Designing a minibinder against a DUF1499 protein

The target is a DUF1499 domain-containing protein from Maricaulaceae.

Target sequence: MADRPFPLDFATLAPDARPRRWLVLPEGFDASAQPDQISPHFKVKPEVLLVRFKALALEQPRVTLVRETEGQVELVQRSRLFRFPDYITAEAMETDGGSALAIYSRAVIGYSDIGVNRKRIMAWLDALSAQLG

Starting binder sequence: ESKALKLLEEAMRNLDKAMFNVYKLFEVADKLEASGGKGAAKKLRSMLFSIGYSLIAAMIAVDNAEEYVKELEQ

This is the structural model for those sequences.
Amino acid sequence: MADRPFPLDFATLAPDARPRRWLVLPEGFDASAQPDQISPHFKVKPEVLLVRFKALALEQPRVTLVRETEGQVELVQRSRLFRFPDYITAEAMETDGGSALAIYSRAVIGYSDIGVNRKRIMAWLDALSAQLG
Amino acid sequence: ESKALKLLEEAMRNLDKAMFNVYKLFEVADKLEASGGKGAAKKLRSMLFSIGYSLIAAMIAVDNAEEYVKELEQ
């Protein structure tokens, strides 16, 4: 499998051309790519947001931590039957009055995820918003 | 985009379609089991795992071939 950069630079990220990924960016974030979704705003510090996102993700089935830095986490969720890895990289960024997330969730095997990465991130963000909200 | 890369991308799309059919056949196995065909369902699932792992190996091989062709064409 090809190398995955870490930490990921969300400003210069070129998302996978295949339909097997979901990109979330904070509103107004200056990036070369267009996001698939704009992050919700959260009324917590970025450090708190990232810790809470990581904790929520690790509670999900078949999710484990791959690596992390002070400002970024990378997780993997493996599919139930064939253990396909999907990688989720997230960074929390300061906003006016709080924080927001940059998230790149993607498959690395196959052509199409049939919306799996979109559904995952939408569900995780909905749950996170309910927790912090 | 070279002709070789286009063929490899098409191969990947075809392998992906085959993999989705394998997932659908697991649903058939589930229905078989629910109808009392537990032995048939177990056998079918074993075959489907074999097929799925072969498709995964082929997908990895196609990705490696794409990477190599890109290097040749630099």

All structures and outcomes here are computed predictions, and none has been tested by experiment.

1. Q: What do E9K and M59L do to the starting binder? A: They reduce predicted binding. E9 forms a salt bridge with target R18 and rests against target Y111, whereas K9 holds neither, perhaps repelled by the arginine. L59 only grazes target I109, which M59 presses against. Either loss could be responsible.

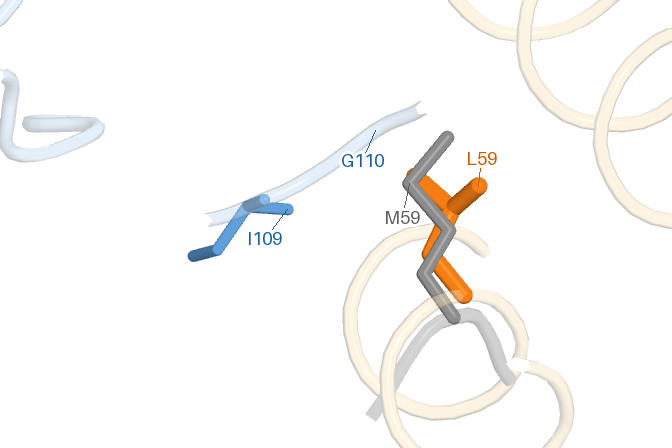
M59L beside target I109 and G110, with the old side chain gray, the new one orange and target residues blue. Throughout, dashed lines are the polar contacts of just the one model drawn; the discussion ignores those that don't recur across predictions.

2. Q: How does the starting binder respond to Y23H and D63V? A: This variant is predicted to bind worse. The smaller H23 keeps target F82 but loses L81, and valine cannot replace D63's salt bridge to target R18. Binder E9 also loses its bridge to that arginine, and binder D16 its hydrogen bond to target Y111.

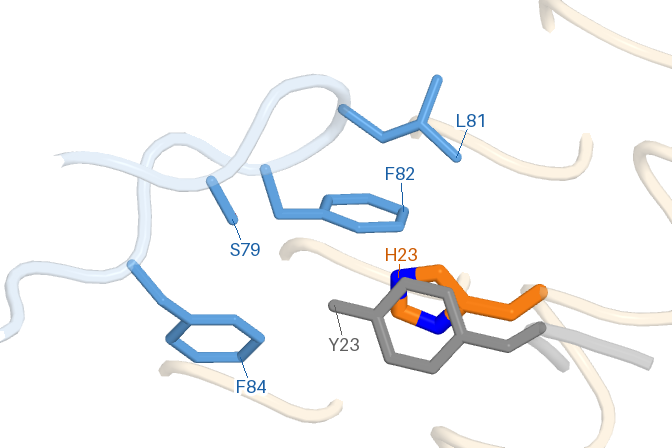
Y23H with target S79, L81, F82 and F84.

3. Q: What about G52Y with I56V, both in the binder's second helix? A: The pair is computed to be strongly unfavorable. G52 lies just within reach of target F82, and I56 sits against target F82 and F84. Tyrosine may crowd this spot, but the variant cannot be placed reliably on the target, so that is an inference.

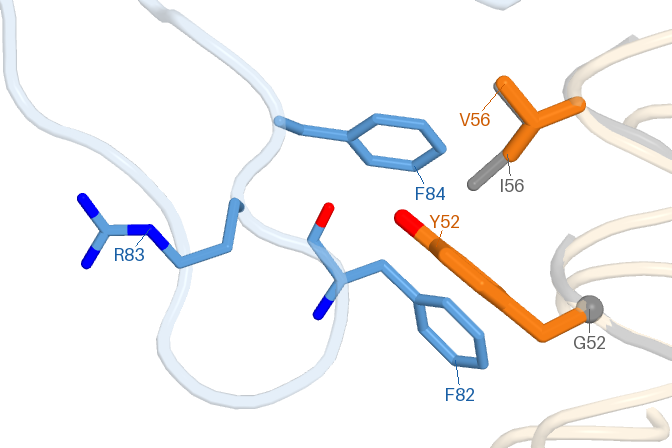
G52Y and I56V, overlaid on the earlier design's pose, with target F82, R83 and F84.

4. Q: Suppose each helix takes one change, V22N and F49W? A: Predicted binding is reduced, and the binder's position becomes uncertain. V22 and F49 both meet target F82, with F49 also covering target L81. A polar amide or a bulkier ring could each disturb this hydrophobic fit.

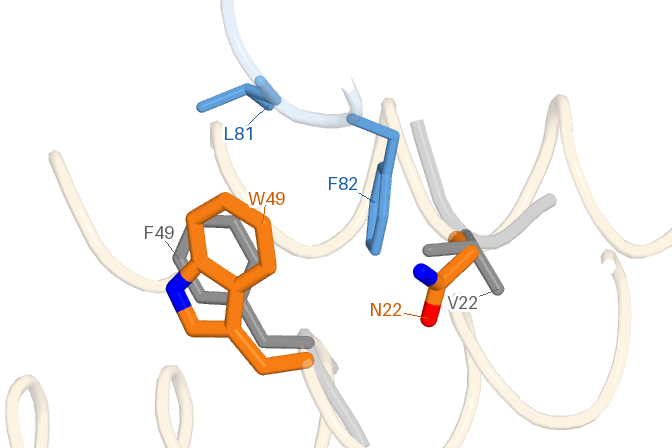
F49W and V22N around target L81 and F82.

5. Q: What follows from D16L and G52F? A: Predicted binding is greatly reduced, and no dependable arrangement emerges. D16 hydrogen-bonds to the backbone of target Y111 and S112, which a leucine side chain cannot do. Position 52 again gains a ring near target F82, so there are two plausible causes.

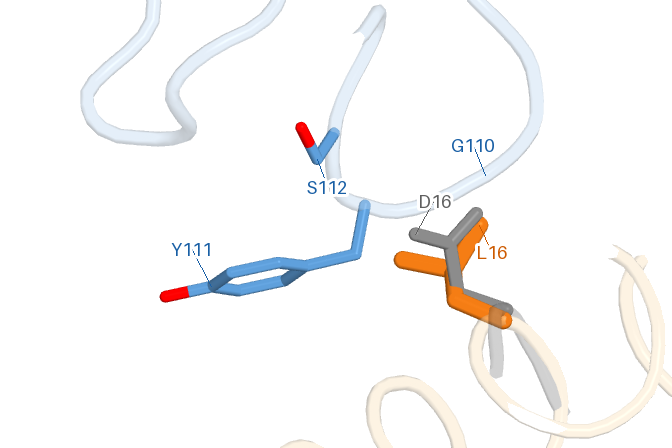
D16L, overlaid on the earlier design's pose, with target G110, Y111 and S112.

6. Q: How do Y53K and I56F fare? A: The variant is predicted to bind better and becomes the current lead. K53 lies against target F82, as the tyrosine does, while F56 keeps only target F84 of isoleucine's partners. Binder M59 gains target F84, and binder E67 gains target A2. Target R18 loses its salt bridges to binder E9 and D63 and its contact with M12, so these appear dispensable here. Neither change can take the credit alone.

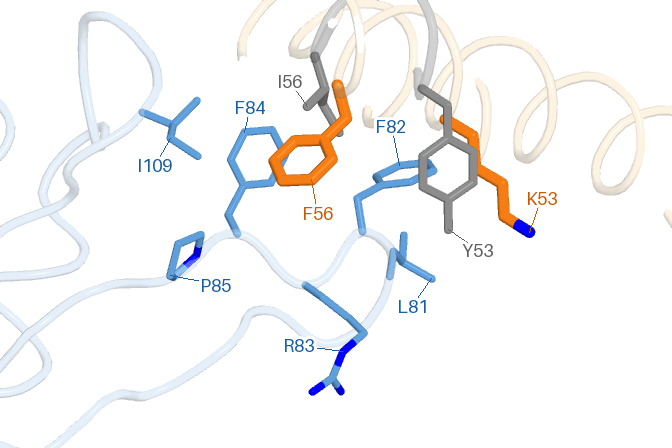
I56F and Y53K with target L81 through P85 and I109.

7. Q: What does K53F alone do to the current lead? A: It is computed to be unfavorable, so K53 stays. Both side chains touch target F82, and the contacts do not explain the difference. A hydrophobic neighbor does not automatically call for an aromatic partner.

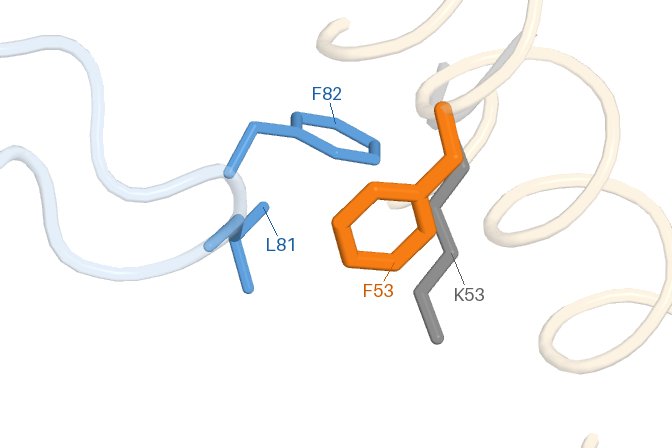
K53F next to target L81 and F82.

8. Q: What if two binder acids are replaced, through D16N and E67K? A: Predicted binding is improved, and both changes join the current lead. Before the change, D16 hydrogen-bonds only to the backbone of target S112. N16 bonds to that of Y111 too, perhaps because its amide can donate as well as accept. K67 gives up E67's contact with target A2, and binder M59 leaves target I109. The added bond is a tempting explanation, but the charge also shifts and neither change is isolated.

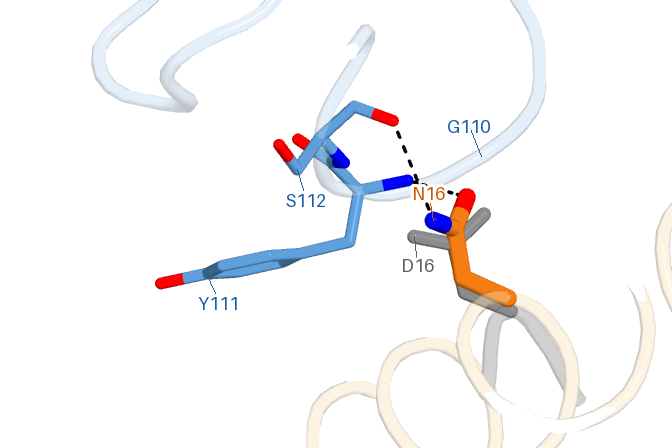
D16N with target G110, Y111 and S112.

9. Q: Where do E9F and Y23I, both in the first helix, take the design? A: Predicted binding is essentially unchanged, and neither is kept. F9 only brushes target R18 and Y111, where E9 has firmer contact with the tyrosine. I23 still covers target L81 and F82, and binder M59 regains target I109. Position 23 may need hydrophobic bulk more than a ring.

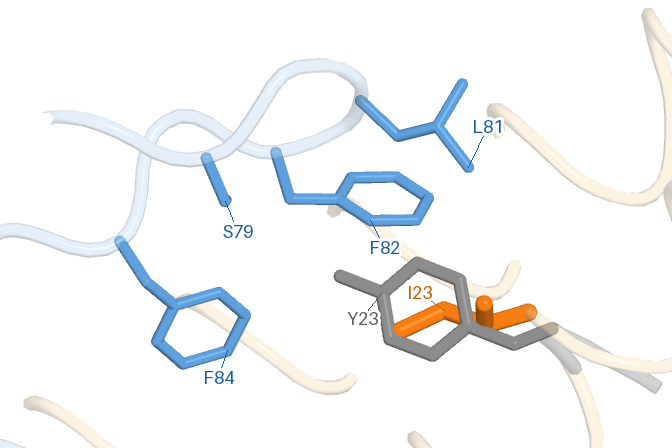
Y23I with target S79, L81, F82 and F84.

10. Q: What comes of F56N with K67L? A: This variant is predicted to bind much worse. N56 still touches target F84 and adds a hydrogen bond to the backbone of F82, while L67 finds target M1 where K67 has no stable partner. Binder Y23 bonds to the backbone of target R80 and M59 reaches target I109, but V22 loses target F82. Reduced nonpolar surface at 56 may outweigh the gains, though K67L could contribute.

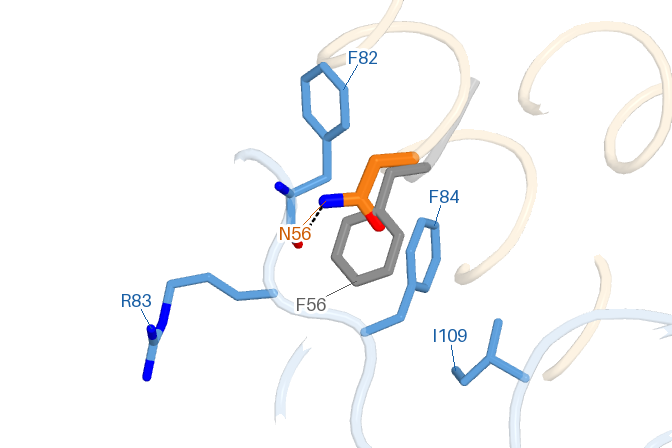
F56N among target F82, R83, F84 and I109.

11. Q: How does M59I compare with the current lead? A: It is computed to be roughly neutral, and M59 remains. Either residue rests on target F84. Binder Y23 gains hydrogen bonds to target S79 and the backbone of R80, while binder V22 and K53 lose target F82, so the effects may cancel.

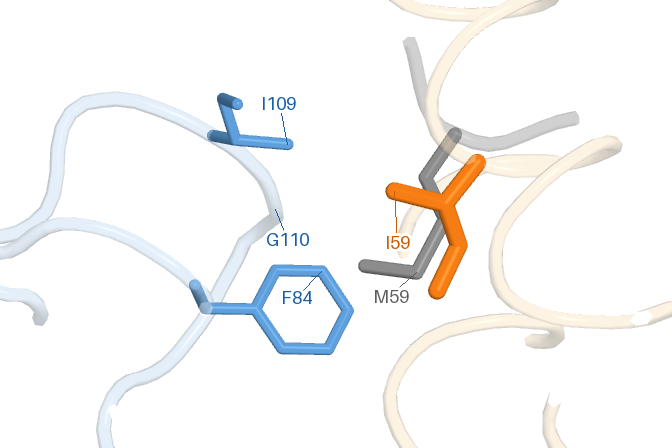
M59I with target F84, I109 and G110.

12. Q: And exchanging one positive residue for another, K67R? A: Predicted binding stays about level, so K67 is retained. Arginine reaches target M1 and A2 where lysine has no lasting contact, which suggests that touching this end of the target is worth little.

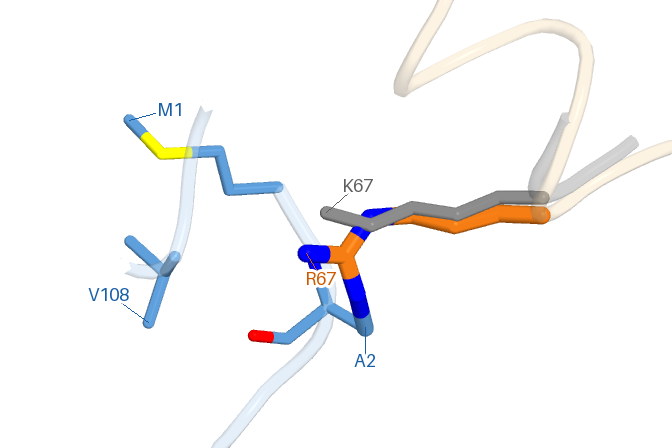
K67R with target M1, A2 and V108.

13. Q: What happens with M12Q and E66Y? A: Predicted binding is sharply reduced. Q12 keeps methionine's contacts with target G110 and Y111, but presents a polar end to them. Y66 loses E66's salt bridge to target R18 and finds no steady replacement. Either could be costly.

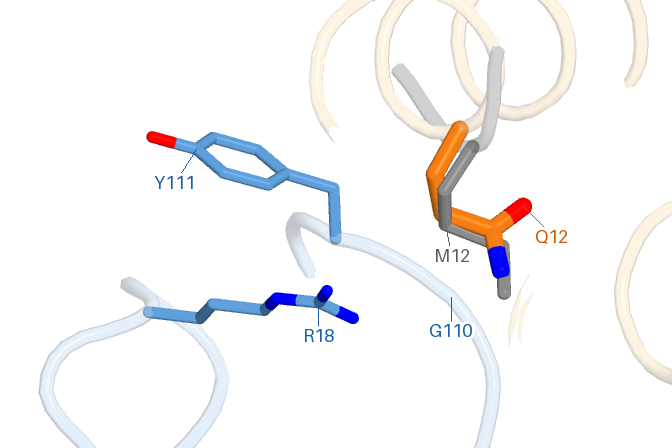
M12Q with target R18, G110 and Y111.

14. Q: How does the second helix take F49Y and G52Q? A: The combination is computed to be highly unfavorable, with no trustworthy placement on the target. Tyrosine adds a hydroxyl where F49 meets target L81 and F82, and glutamine adds a side chain where glycine skims F82. Misplaced polarity and crowding are both possible.

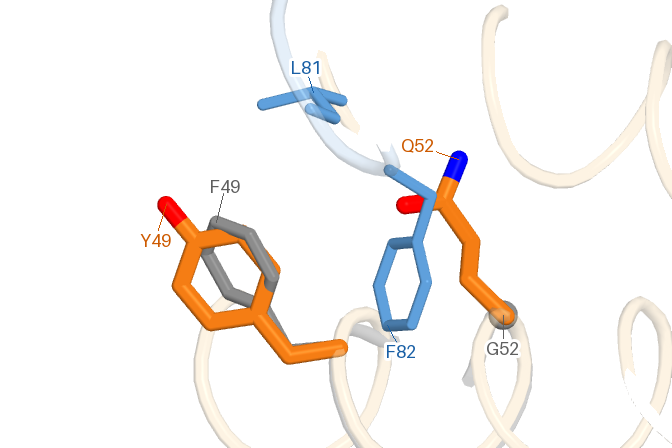
F49Y and G52Q beside target L81 and F82.

15. Q: What if a ring gives way to an acid, as in F20E? A: The variant is predicted to bind about as well, and the current lead stands. F20 touches target S112 and I114, while E20 keeps only I114. The ring therefore seems to contribute little.

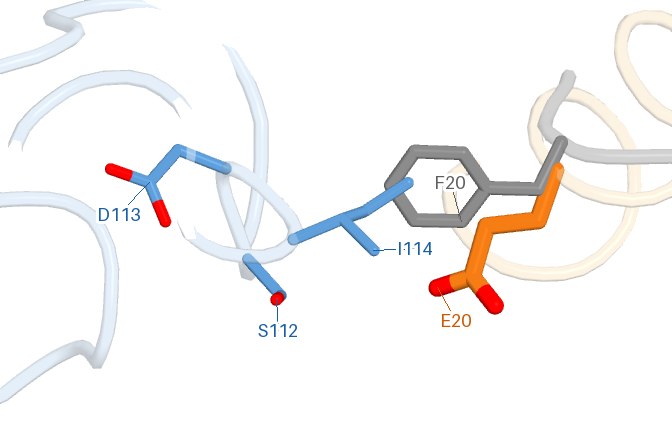
F20E with target S112, D113 and I114.

16. Q: What does M12Q do when paired with E66Q? A: The result is predicted to bind far worse. Q12 retains target G110 but loses Y111, and Q66 offers target R18 a hydrogen bond in place of a salt bridge. As in variant 13, the methionine and the negative charge disappear together, so their importance cannot be separated.

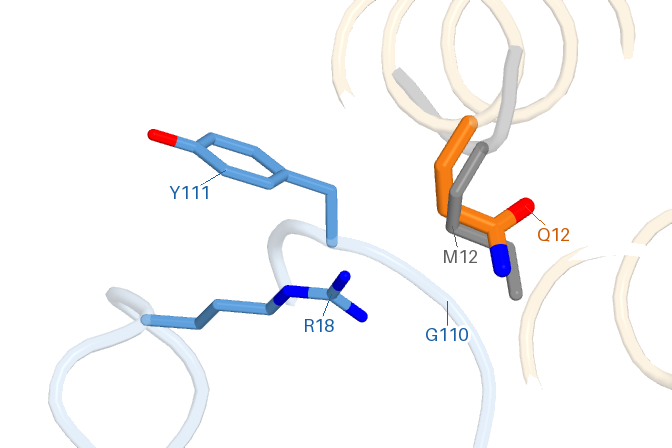
M12Q near target R18, G110 and Y111.

17. Q: What is the effect of F56K by itself? A: It is computed to be favorable and enters the current lead. K56 keeps the contact with target F84 and adds a hydrogen bond to the backbone of F82, while binder M59 regains target I109. N56 makes the same bond in variant 10, so the bond alone seems insufficient. Lysine's long carbon chain may preserve nonpolar packing while its amine reaches the backbone.

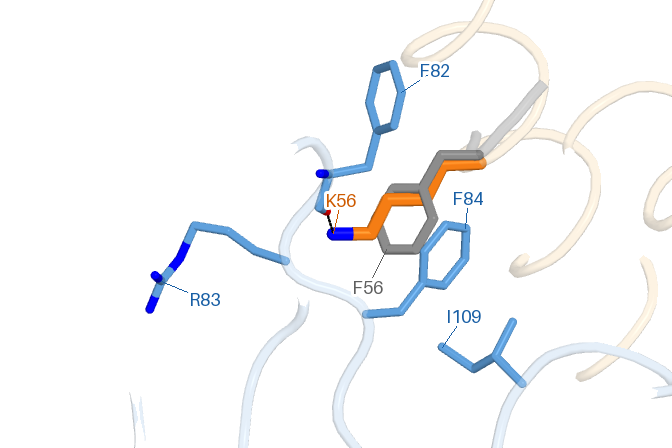
F56K among target F82, R83, F84 and I109.

18. Q: Suppose bulk moves between the helices, through F26V and G52W? A: Predicted binding is heavily reduced, and the complex has no reliable geometry. Valine shortens a side chain that covers target L81 and F82, while tryptophan replaces the glycine near F82. Every variant that enlarges position 52 fares similarly, suggesting a lack of room, although each carries a second change.

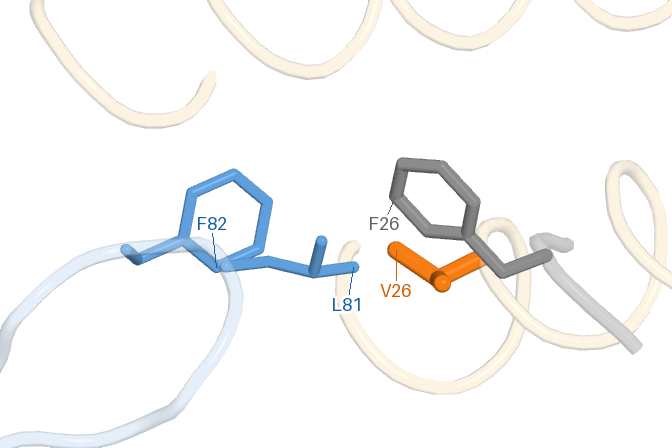
F26V beside target L81 and F82.

19. Q: What do N16I and Y23W bring? A: The variant is predicted to bind much worse, with an uncertain pose, and is set aside. Isoleucine cannot make N16's hydrogen bonds to the backbone of target Y111 and S112, echoing D16L. Tryptophan may also be too large for Y23's place against target L81 and F82.

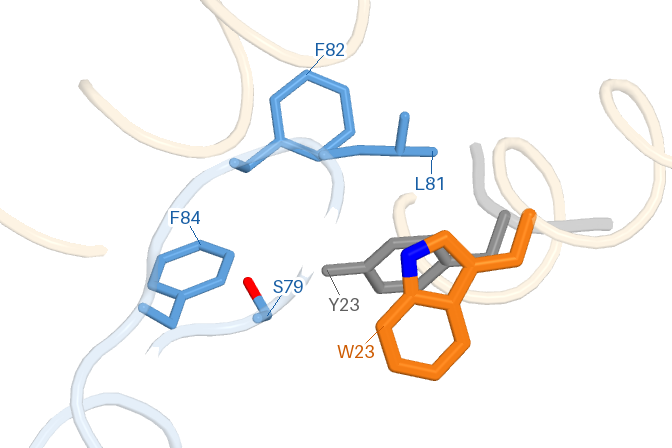
Y23W with target S79, L81, F82 and F84.

The best design overall carries D16N, Y53K, I56K and E67K, and is predicted to bind far better than the start, with a confidently modelled interface.

Final sequence: ESKALKLLEEAMRNLNKAMFNVYKLFEVADKLEASGGKGAAKKLRSMLFSIGKSLKAAMIAVDNAEKYVKELEQ

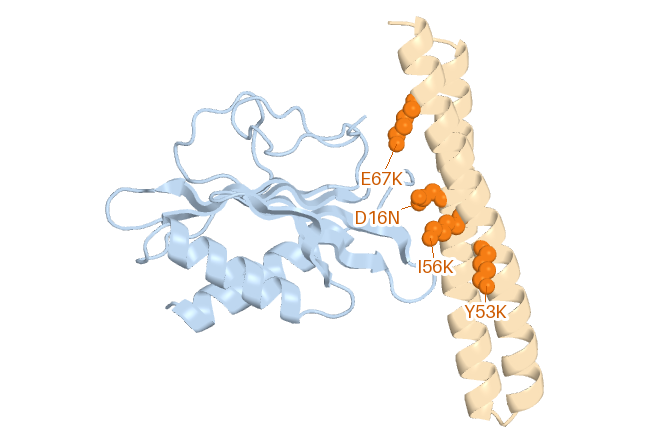
The final complex, with the target pale blue, the binder pale orange and side chains that differ from the start as orange spheres.

What does this target want from a binder? The predictions favor a hydrophobic surface around target L81, F82 and F84, supplied by binder M19, V22, Y23, F26, F49 and M59, with M59 and I60 covering target I109. Beside that surface, single changes favor lysine over phenylalanine at binder positions 53 and 56. At the target's G110 to S112 loop, the favored design places M12 against the chain and uses N16 to hydrogen-bond to the backbone, while binder E9 and R13 lean on target Y111. Binder E66 pairs with target R18. Binder K67 pairs with target D3 in the final model, though the value of that bridge is untested.

Binder positions 9, 20, 59 and 67 appear to tolerate some variation, as does 23 when it takes isoleucine. On evidence from paired changes, the predictions argue against any side chain at G52, a hydrophobic residue at 16, a short polar one at 56, and giving up M12 and E66 together.